# Tuning a nanobody against a bacterial FeS cluster biogenesis protein

The target is a bacterial FeS cluster biogenesis domain-containing protein.

Target sequence: MVQLTAYAIAEAKRLLAKQGKASLGIRVGVQGGGCSGLSYKLGFDEGRKGDHVQEIDGVRVFVDPKSELYLGDTILDFSEDLQGRGFKFLNPNAKKTCGCGESFSV

Starting nanobody, numbered sequentially along the chain: EVQLVESGGRLVRTGGSLRLSCAASGSPISLYNVGWFRQAPGKEREVVALIFASGGSPWHADFVKGRFTISRDNAKNTVYLQMNSLKPEDTAVYYCAAVDVRTLREYWGQGTQVTVSS

Co-folded model of the target and the binder:
Amino acid sequence: MVQLTAYAIAEAKRLLAKQGKASLGIRVGVQGGGCSGLSYKLGFDEGRKGDHVQEIDGVRVFVDPKSELYLGDTILDFSEDLQGRGFKFLNPNAKKTCGCGESFSV
Amino acid sequence: EVQLVESGGRLVRTGGSLRLSCAASGSPISLYNVGWFRQAPGKEREVVALIFASGGSPWHADFVKGRFTISRDNAKNTVYLQMNSLKPEDTAVYYCAAVDVRTLREYWGQGTQVTVSS
């Protein structure tokens, strides 16, 4: 299951409060697949039929079922001042990539 | 790298039962998140059930509401979908997919046809 750090929850709450629509939560997903083809996506959305829905400290998190296969170990974090400001996806196993090298990246 | 072969799809009557198998080779299936998907003609592919490498509770789509059960047999390196109380709406090609949680690579079988007659 996708996990959110306290920092990610706090920032999500701040951003959701600005949206003004109580039905909104955070959509977390992936696009593509295979080696070097994976992209994480993050946005505001409403629940959709078939979603896996979590509520984490008052933040609703929607994951489409296909994305759930990819997000098992993934952590959504939020940080400032290290490599810029923003949400970050952390996969602790990404350094053991499919023969391309060490990092899950571009 | 894992290879997946689905089997067990056939014609069954409404109300019948069927068990699909997703046999894995080349790697232990227990190291993957595994899902059953289905696609009926003219419809979008949809997830039916998921079983996780972590060993947590499986997930099942609402539209199968306790009629289908995903399970894993590590000794046979196989994931199953037990399908009970089948309806004509369950007619589709059923695919299994495995995702390596370390690399996020996905592997698909070629599918097995399930047809439920009225």
């Amino acid at each position: 299951m996708v996990q959110l750090t306290a920092y990610a929850i706090a920032e999500a709450k701040r951003l959701l409060a600005k949206q003004g629509k109580a039905s909104l939560g955070i959509r977390v997903g992936v696009q593509g697949g295979g080696c070097s083809g994976l992209s994480y996506k993050l946005g505001f959305d409403e629940g959709r039929k078939g979603d896996h829905v979590q509520e984490i400290d008052g933040v609703r998190v929607f994951v489409d079922p296909k994305s759930e296969l990819y997000l098992g170990d993934t952590i959504l974090d939020f940080s400032e001042d290290l490599q810029g400001r923003g949400f970050k996806f952390l996969n602790p196993n990404a350094k053991k990539t499919c023969g391309c090298g060490e990092s899950f990246s571009v | 790298e894992v290879q997946l072969v689905e089997s067990g799809g056939r014609l069954v009557r409404t109300g019948g039962s069927l068990r699909l198998s997703c046999a894995a080779s080349g790697s232990p299936i227990s190291l993957y998140n595994v899902g059953w998907f289905r696609q009926a003609p003219g419809k979008e592919r949809e997830v039916v059930a998921l079983i996780f490498a972590s060993g947590g509770s499986p997930w099942h789509a609402d539209f199968v509401k306790g009629r289908f059960t995903i399970s894993r047999d590590n000794a046979k390196n196989t994931v199953y979908l037990q399908m009970n109380s089948l309806k004509p709406e369950d007619t589709a090609v059923y695919y299994c997919a495995a995702v390596d949680v370390r690399t996020l690579r996905e592997y698909w079988g070629q599918g097995t046809q399930v047809t439920v007659s009225s």

Every structure and binding outcome below is a computed prediction rather than a measurement.

## 1. V34->I, V99->E and R105->L

Problem: The starting nanobody, our first reference, has no reliable placement on the target, so its contacts are unknown. Would V34->I in its CDR1 loop, with V99->E and R105->L in CDR3, give a better binder?

Solution: No, a worse binder is predicted, and the reference stays. The variant has no reliable placement either. The replacements make CDR3 more negative, but no contacts show whether that matters.

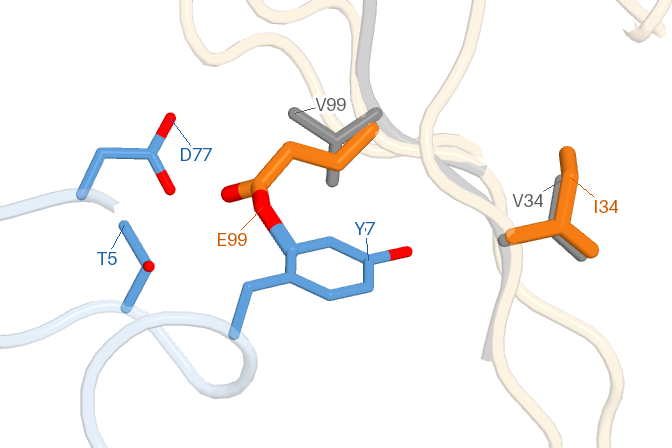
V99->E and V34->I with target T5, Y7 and D77, the reference overlaid on the variant's pose, showing old side chains in gray, new ones in orange and target residues in blue. These views use one predicted model apiece and draw its polar contacts as dashes; the description keeps to bonds found in a majority of the models.

## 2. N33->Y, V99->A and T103->Y

Problem: N33->Y in CDR1 and T103->Y in CDR3 exchange small polar groups for aromatic rings, while V99->A trims a CDR3 side chain. Could they boost affinity?

Solution: No, they are predicted to reduce binding and are dropped. Tyrosine is common in antibody interfaces, but adding it here produces no settled binding mode.

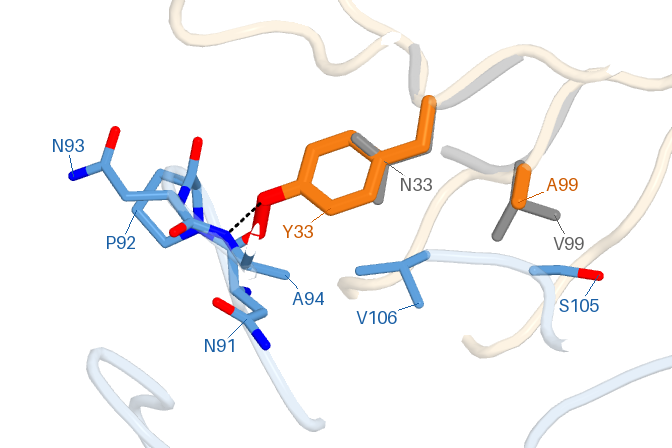
N33->Y and V99->A with target N91, P92, N93, A94, S105 and V106, the reference overlaid on the variant's pose.

## 3. R105->Y

Problem: R105->Y swaps a positive CDR3 side chain for a neutral ring. Is it deleterious to binding?

Solution: Yes, it is predicted to be deleterious, so R105 stays. Neither design docks convincingly, which leaves the cause open.

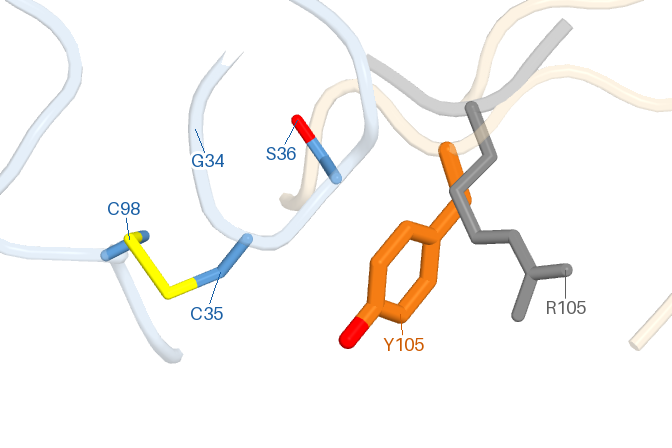
R105->Y with target G34, C35, S36 and C98.

## 4. R105->E

Problem: R105->E reverses the charge at the same position. Does it improve recognition of the target?

Solution: No, predicted recognition is about the same, and the reference is kept. The placement remains uncertain. Since glutamate is tolerated, loss of positive charge alone probably does not explain the tyrosine result.

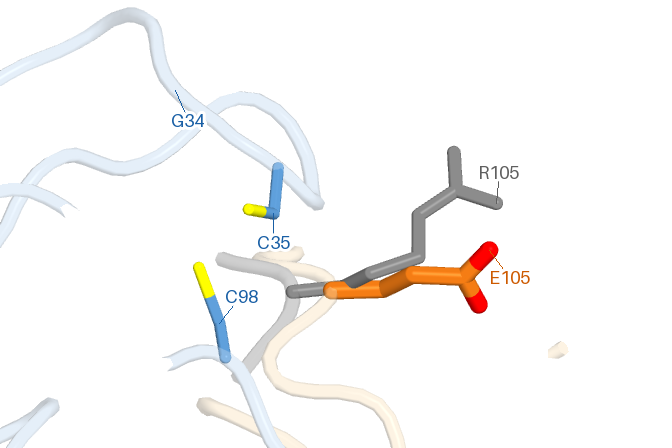
R105->E with target G34, C35 and C98.

## 5. R102->H, L104->Y and R105->Y

Problem: R102->H, L104->Y and R105->Y make CDR3 more aromatic and less positive. Is this variant a gain or a loss for binding?

Solution: Seemingly a loss, by the prediction, and it is set aside with its contacts unresolved. R105->Y is unfavorable alone and may contribute here.

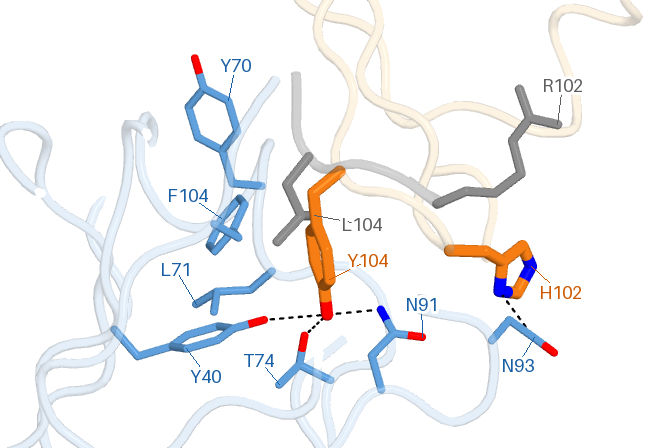
L104->Y and R102->H with target Y40, Y70, L71, T74, N91, N93 and F104.

## 6. L50->I, V99->I and R102->P

Problem: L50->I shifts a side-chain branch in CDR2. In CDR3, V99->I adds a carbon and R102->P restricts the backbone. What is the binding outcome?

Solution: A predicted reduction, so the reference stands. Proline removes a backbone hydrogen-bond donor and might distort the loop, but there is no dependable complex against which to check that idea.

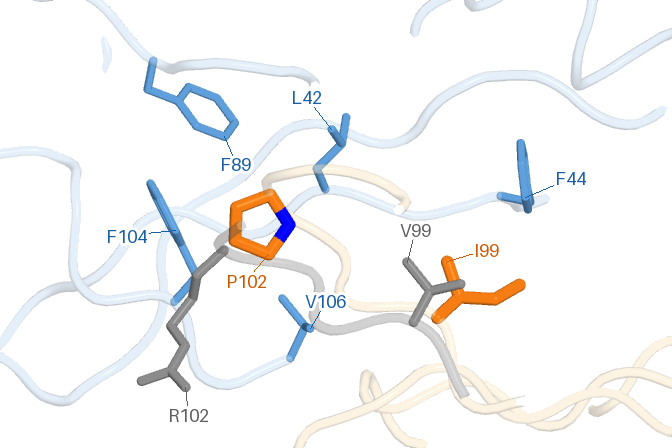
R102->P and V99->I with target L42, F44, F89, F104 and V106, the reference overlaid on the variant's pose.

## 7. L50->M

Problem: L50->M keeps this CDR2 position hydrophobic but makes its side chain longer and unbranched. Would it give a better binder?

Solution: No, a worse one is expected, and L50 stays. Shape may matter here beyond hydrophobicity, although the docking is too uncertain to show how.

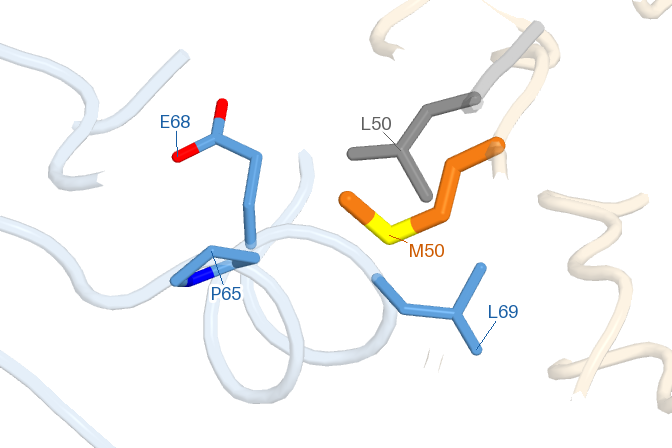
L50->M with target P65, E68 and L69.

## 8. F52->V, L104->E and E106->D

Problem: F52->V removes a ring from CDR2, while L104->E adds an acid to CDR3 and E106->D shortens another. Could they strengthen binding?

Solution: No, modelled binding weakens, and none is kept. Losing large hydrophobic side chains is a possible cause, but no trustworthy contacts identify the replacement responsible.

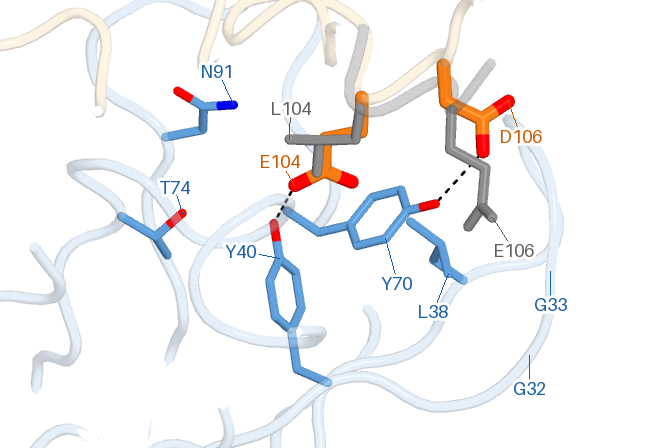
L104->E and E106->D with target G32, G33, L38, Y40, Y70, T74 and N91.

## 9. G35->Y, L104->D and R105->L

Problem: G35->Y puts a large ring where CDR1 has no side chain, and L104->D and R105->L make CDR3 more negative. Is the combination deleterious?

Solution: Yes, it is computed to be deleterious and is discarded. The nanobody still finds no definite site, so contacts offer no explanation.

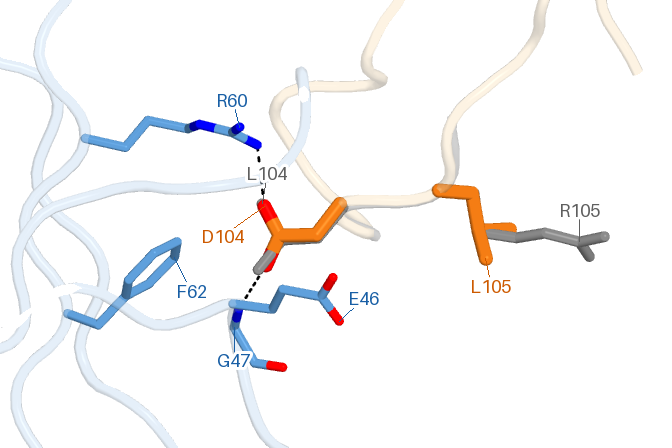
L104->D and R105->L with target E46, G47, R60 and F62, the reference overlaid on the variant's pose.

## 10. F52->Y, R102->Y and E106->D

Problem: F52->Y adds a hydroxyl in CDR2. In CDR3, R102->Y trades a charge for a ring and E106->D shortens an acid. Do they confer improved recognition?

Solution: No, predicted recognition worsens, and the reference holds. With the complex still ill defined, the effects of these replacements cannot be separated.

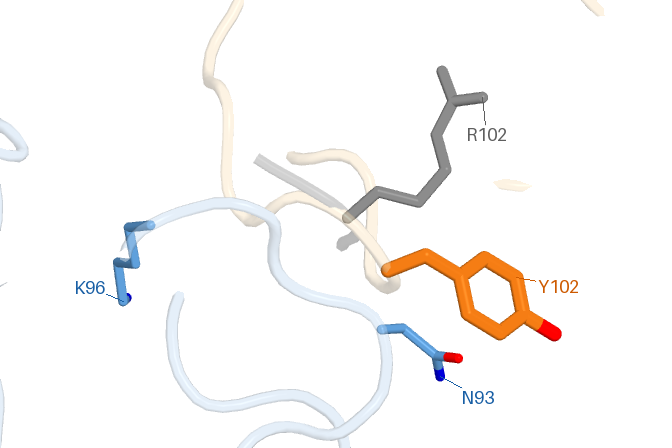
R102->Y with target N93 and K96.

## 11. R102->N

Problem: R102->N puts a short neutral amide in place of a long, positive CDR3 side chain. Is that a gain or a loss?

Solution: The prediction points to a loss, so R102 stays. Its reach or charge may be useful, since the histidine, proline and tyrosine variants also fare worse, though they carry other replacements. No firm contacts confirm this.

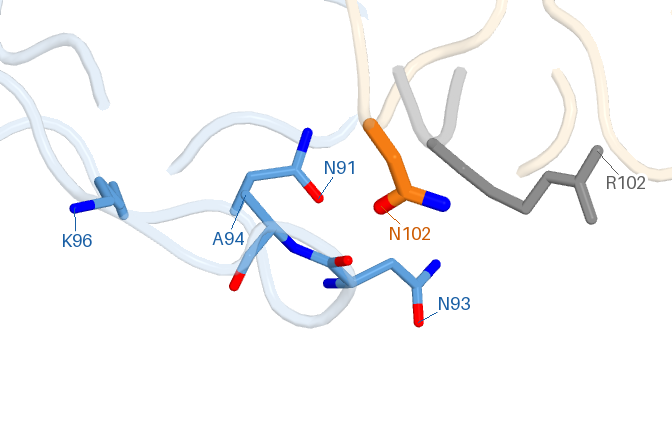
R102->N with target N91, N93, A94 and K96.

## 12. G56->S, W59->K and D100->H

Problem: In CDR2, G56->S adds a small polar side chain and W59->K exchanges a bulky ring system for a flexible, positive chain. D100->H removes an acid from CDR3. The old residues have no assignable contacts. What happens to binding?

Solution: A large predicted improvement. This variant becomes the reference, carrying all three replacements forward.

The nanobody now has a defined placement. Its K59 rests against target H52, on a strand, and its S56 grazes target D73, in a loop. Binder H100 makes no consistent contact. Lysine may fit beside target H52 better than tryptophan, while serine and histidine may influence the shapes of their loops. Because they arrive together, none can take the credit alone.

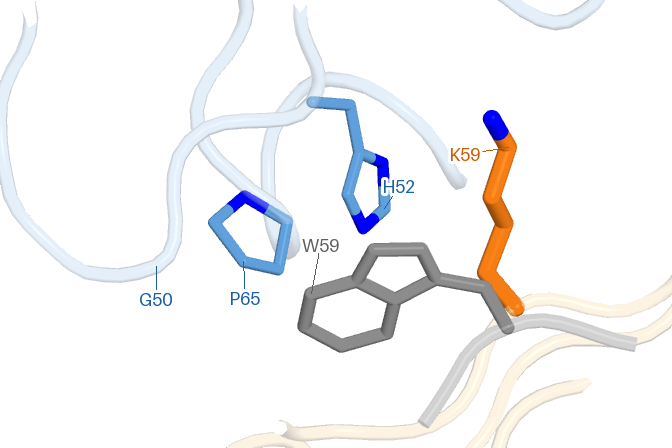
W59->K with target G50, H52 and P65.

## 13. S56->R, K59->W and T103->Y

Problem: In the reference, CDR2 residue S56 brushes target D73 and K59 lies against target H52. In CDR3, T103 only just reaches target S36. Would S56->R, K59->W and T103->Y give a better binder?

Solution: No, a far worse binder is predicted, and the reference stays. R56 forms salt bridges with target E68 and D73 and meets M1, while W59 contacts target H52 and P65. Binder Y103 and R102 both lean on target K95, with R102 adding a hydrogen bond between the backbones.

Elsewhere, however, framework V47 loses target K66, and CDR3 residue V101 loses both its backbone hydrogen bond to target N91 and its packing against N93. The larger side chains may shift the nanobody out of a better fit, so new contacts need to be weighed against those that disappear.

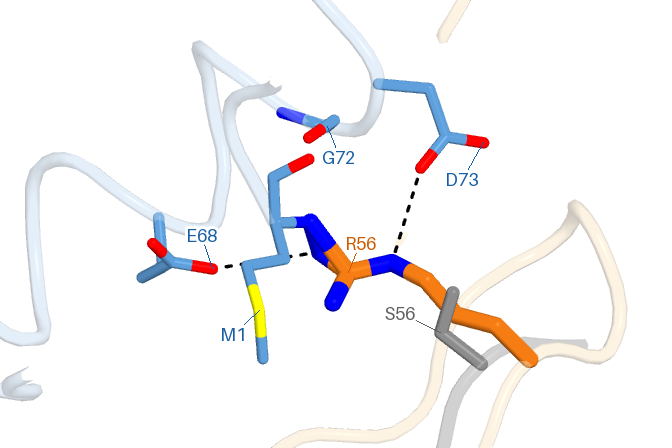
S56->R with target M1, E68, G72 and D73.

## 14. K59->F, V101->T and R102->Y

Problem: Binder K59 contacts target H52. In CDR3, V101 and R102 make backbone hydrogen bonds to target N91 and lie against N93, with R102 also reaching target A94. Could K59->F, V101->T and R102->Y boost affinity?

Solution: No, predicted binding falls sharply, and the variant is dropped. F59 covers target H52 and P65, but T101 only skims target N91 and N93, and Y102 lies along target A94, K95 and K96. The backbone bonds to N91 are gone, a plausible cause of the loss. Side-chain replacements can disturb even bonds made by the backbone.

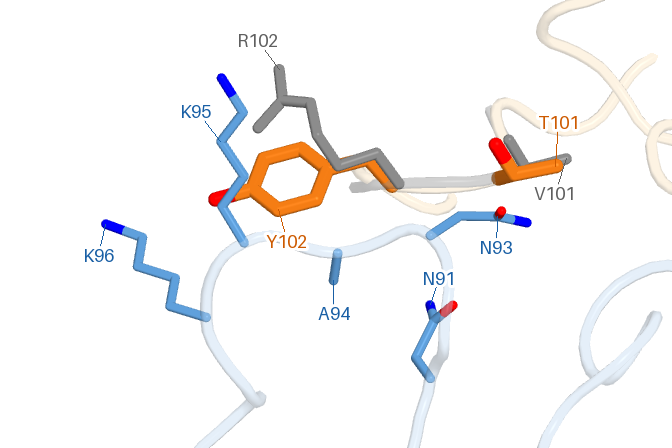
R102->Y and V101->T with target N91, N93, A94, K95 and K96.

## 15. F52->M, S54->F and L104->I

Problem: In CDR2, F52 sits against E68 of a target helix and S54 hydrogen-bonds to target D73. In CDR3, L104 meets L38 on a target strand. Are F52->M, S54->F and L104->I deleterious together?

Solution: Yes, severely so in the prediction, and they are not kept. The variant no longer docks reliably. Phenylalanine lacks the hydroxyl that suits serine to an aspartate partner, and the other replacements reshape packing surfaces. Any of these could contribute.

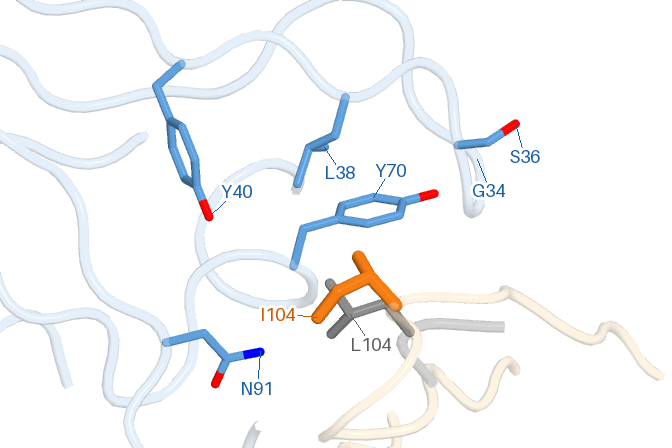
L104->I with target G34, S36, L38, Y40, Y70 and N91.

## 16. S56->R, S57->R and K59->W

Problem: Within CDR2, S56 lightly contacts target D73, S57 has no regular partner, and K59 rests on target H52. Do S56->R, S57->R and K59->W improve recognition?

Solution: No, computed recognition worsens, leaving the reference in place. R56 meets target M1 and forms a salt bridge with E68, R57 finds no lasting contact, and W59 lies on target H52 and P65. As in variant 13, pairing opposite charges is not enough. The shared R56 and W59 are both suspects, but neither is tested alone.

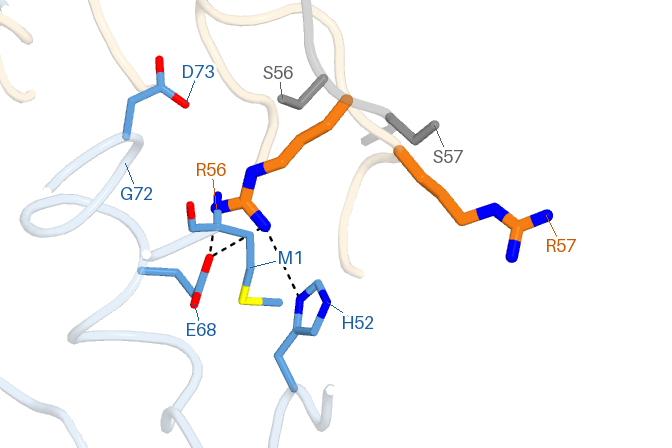
S56->R and S57->R with target M1, H52, E68, G72 and D73.

## 17. N33->S, V99->L and R102->K

Problem: CDR1 residue N33 presses against target L69 and hydrogen-bonds to its backbone. In CDR3, V99 contacts target L69 and Y70, while R102 engages target N91, N93 and A94. Do N33->S, V99->L and R102->K amount to a gain or a loss?

Solution: Seemingly a large loss in predicted binding, so the reference remains. The placement becomes uncertain even though each replacement keeps its chemical class. Serine may be too short to reach the target backbone, leucine may crowd the helix, and lysine may not reproduce arginine's packing.

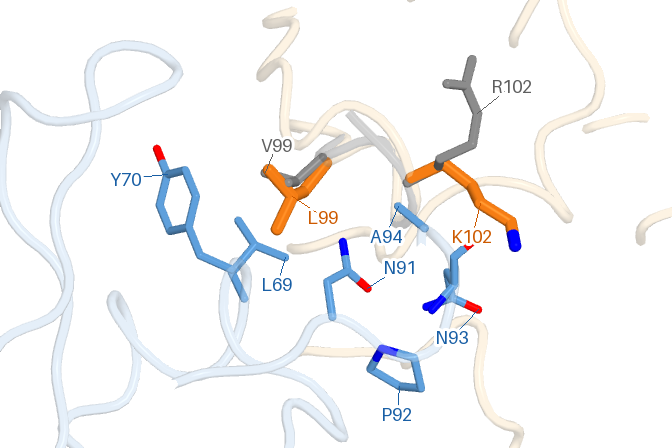
V99->L and R102->K with target L69, Y70, N91, P92, N93 and A94, the variant overlaid on the reference's pose.

## 18. G35->P

Problem: G35 in CDR1 makes only glancing contact with target L69. What is the binding outcome of G35->P?

Solution: A large predicted reduction, with no clear binding mode left, so G35 stays. Proline may take up room needed by target L69, or its constrained backbone may disturb the nanobody's own structure. A position with little direct contact is not necessarily free to change.

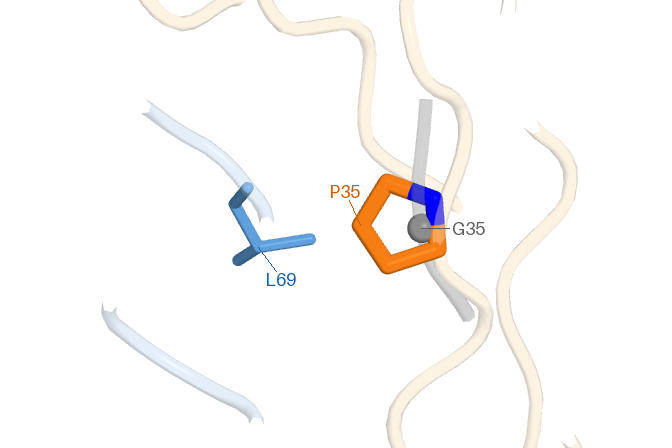
G35->P with target L69.

## 19. E106->D

Problem: CDR3 residue E106 lies against target Y70 and hydrogen-bonds to it. E106->D keeps the charge on a side chain one carbon shorter. Would it give a better binder?

Solution: Yes, a better binder is predicted, and it becomes the reference. D106 keeps both the hydrogen bond and the packing with target Y70, so these contacts do not explain the gain. The shorter chain may give up less flexibility on binding. The same replacement appears in losing variants 8 and 10, where the accompanying changes or the different background may hide its value.

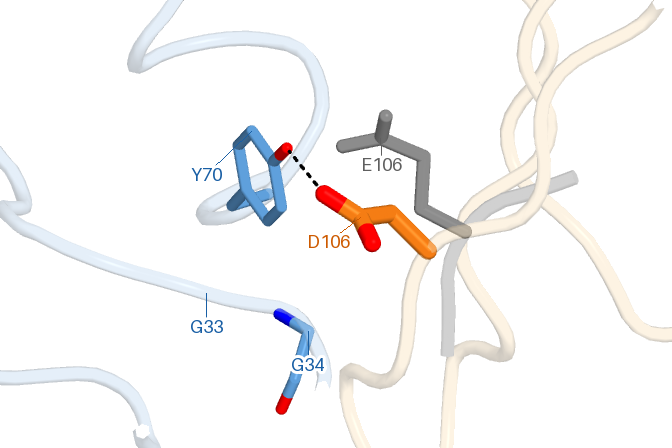
E106->D with target G33, G34 and Y70.

## The resulting design

The best design is variant 19, which carries G56->S, W59->K, D100->H and E106->D. It is predicted to bind far better than the starting nanobody, and its interface is modelled with confidence.

Final sequence: EVQLVESGGRLVRTGGSLRLSCAASGSPISLYNVGWFRQAPGKEREVVALIFASGSSPKHADFVKGRFTISRDNAKNTVYLQMNSLKPEDTAVYYCAAVHVRTLRDYWGQGTQVTVSS

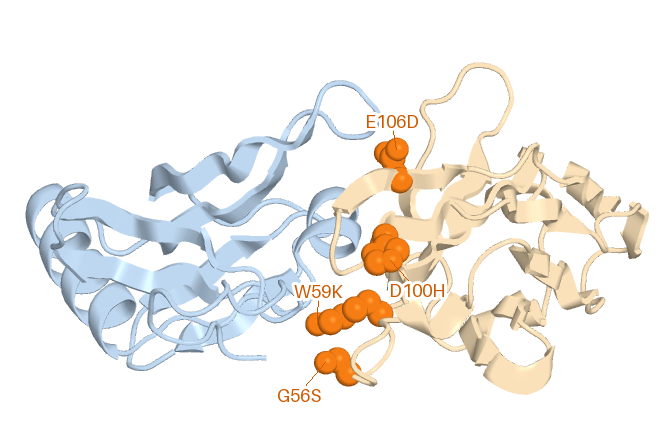
The whole final complex, with the target in pale blue, the binder in pale orange and the side chains that differ from the start as orange spheres.

## What this target wants from a binder

The predictions favor a close, mostly hydrophobic fit around the target's helical residues P65, K66, E68, L69 and Y70. Binder N33, F37, L50 and V99 gather around target L69, with N33 also hydrogen-bonding to its backbone. Binder V47 covers target P65 and K66, and F52 covers target E68 and G72. Target Y70 takes a hydrogen bond from an acid at binder position 106, where aspartate is preferred to glutamate.

Around this core, the favored design offers small hydroxyl side chains, S54 and S56, both now hydrogen-bonded to target D73. Binder K59 lies against target H52, and L104 against target L38. CDR3 holds V101 and R102 where they can make backbone hydrogen bonds to target N91 and contact target N93 and A94, respectively. S56, K59 and H100 are best kept as a set, since their benefit is seen only together.

The predictions argue most directly against proline at binder position 35 and, in the starting background, against L50->M, R102->N and R105->Y. They also disfavor combinations that put arginine at 56, put an aromatic ring at 54 or 59, or loosen CDR3 from target N91, even when those combinations create new contacts.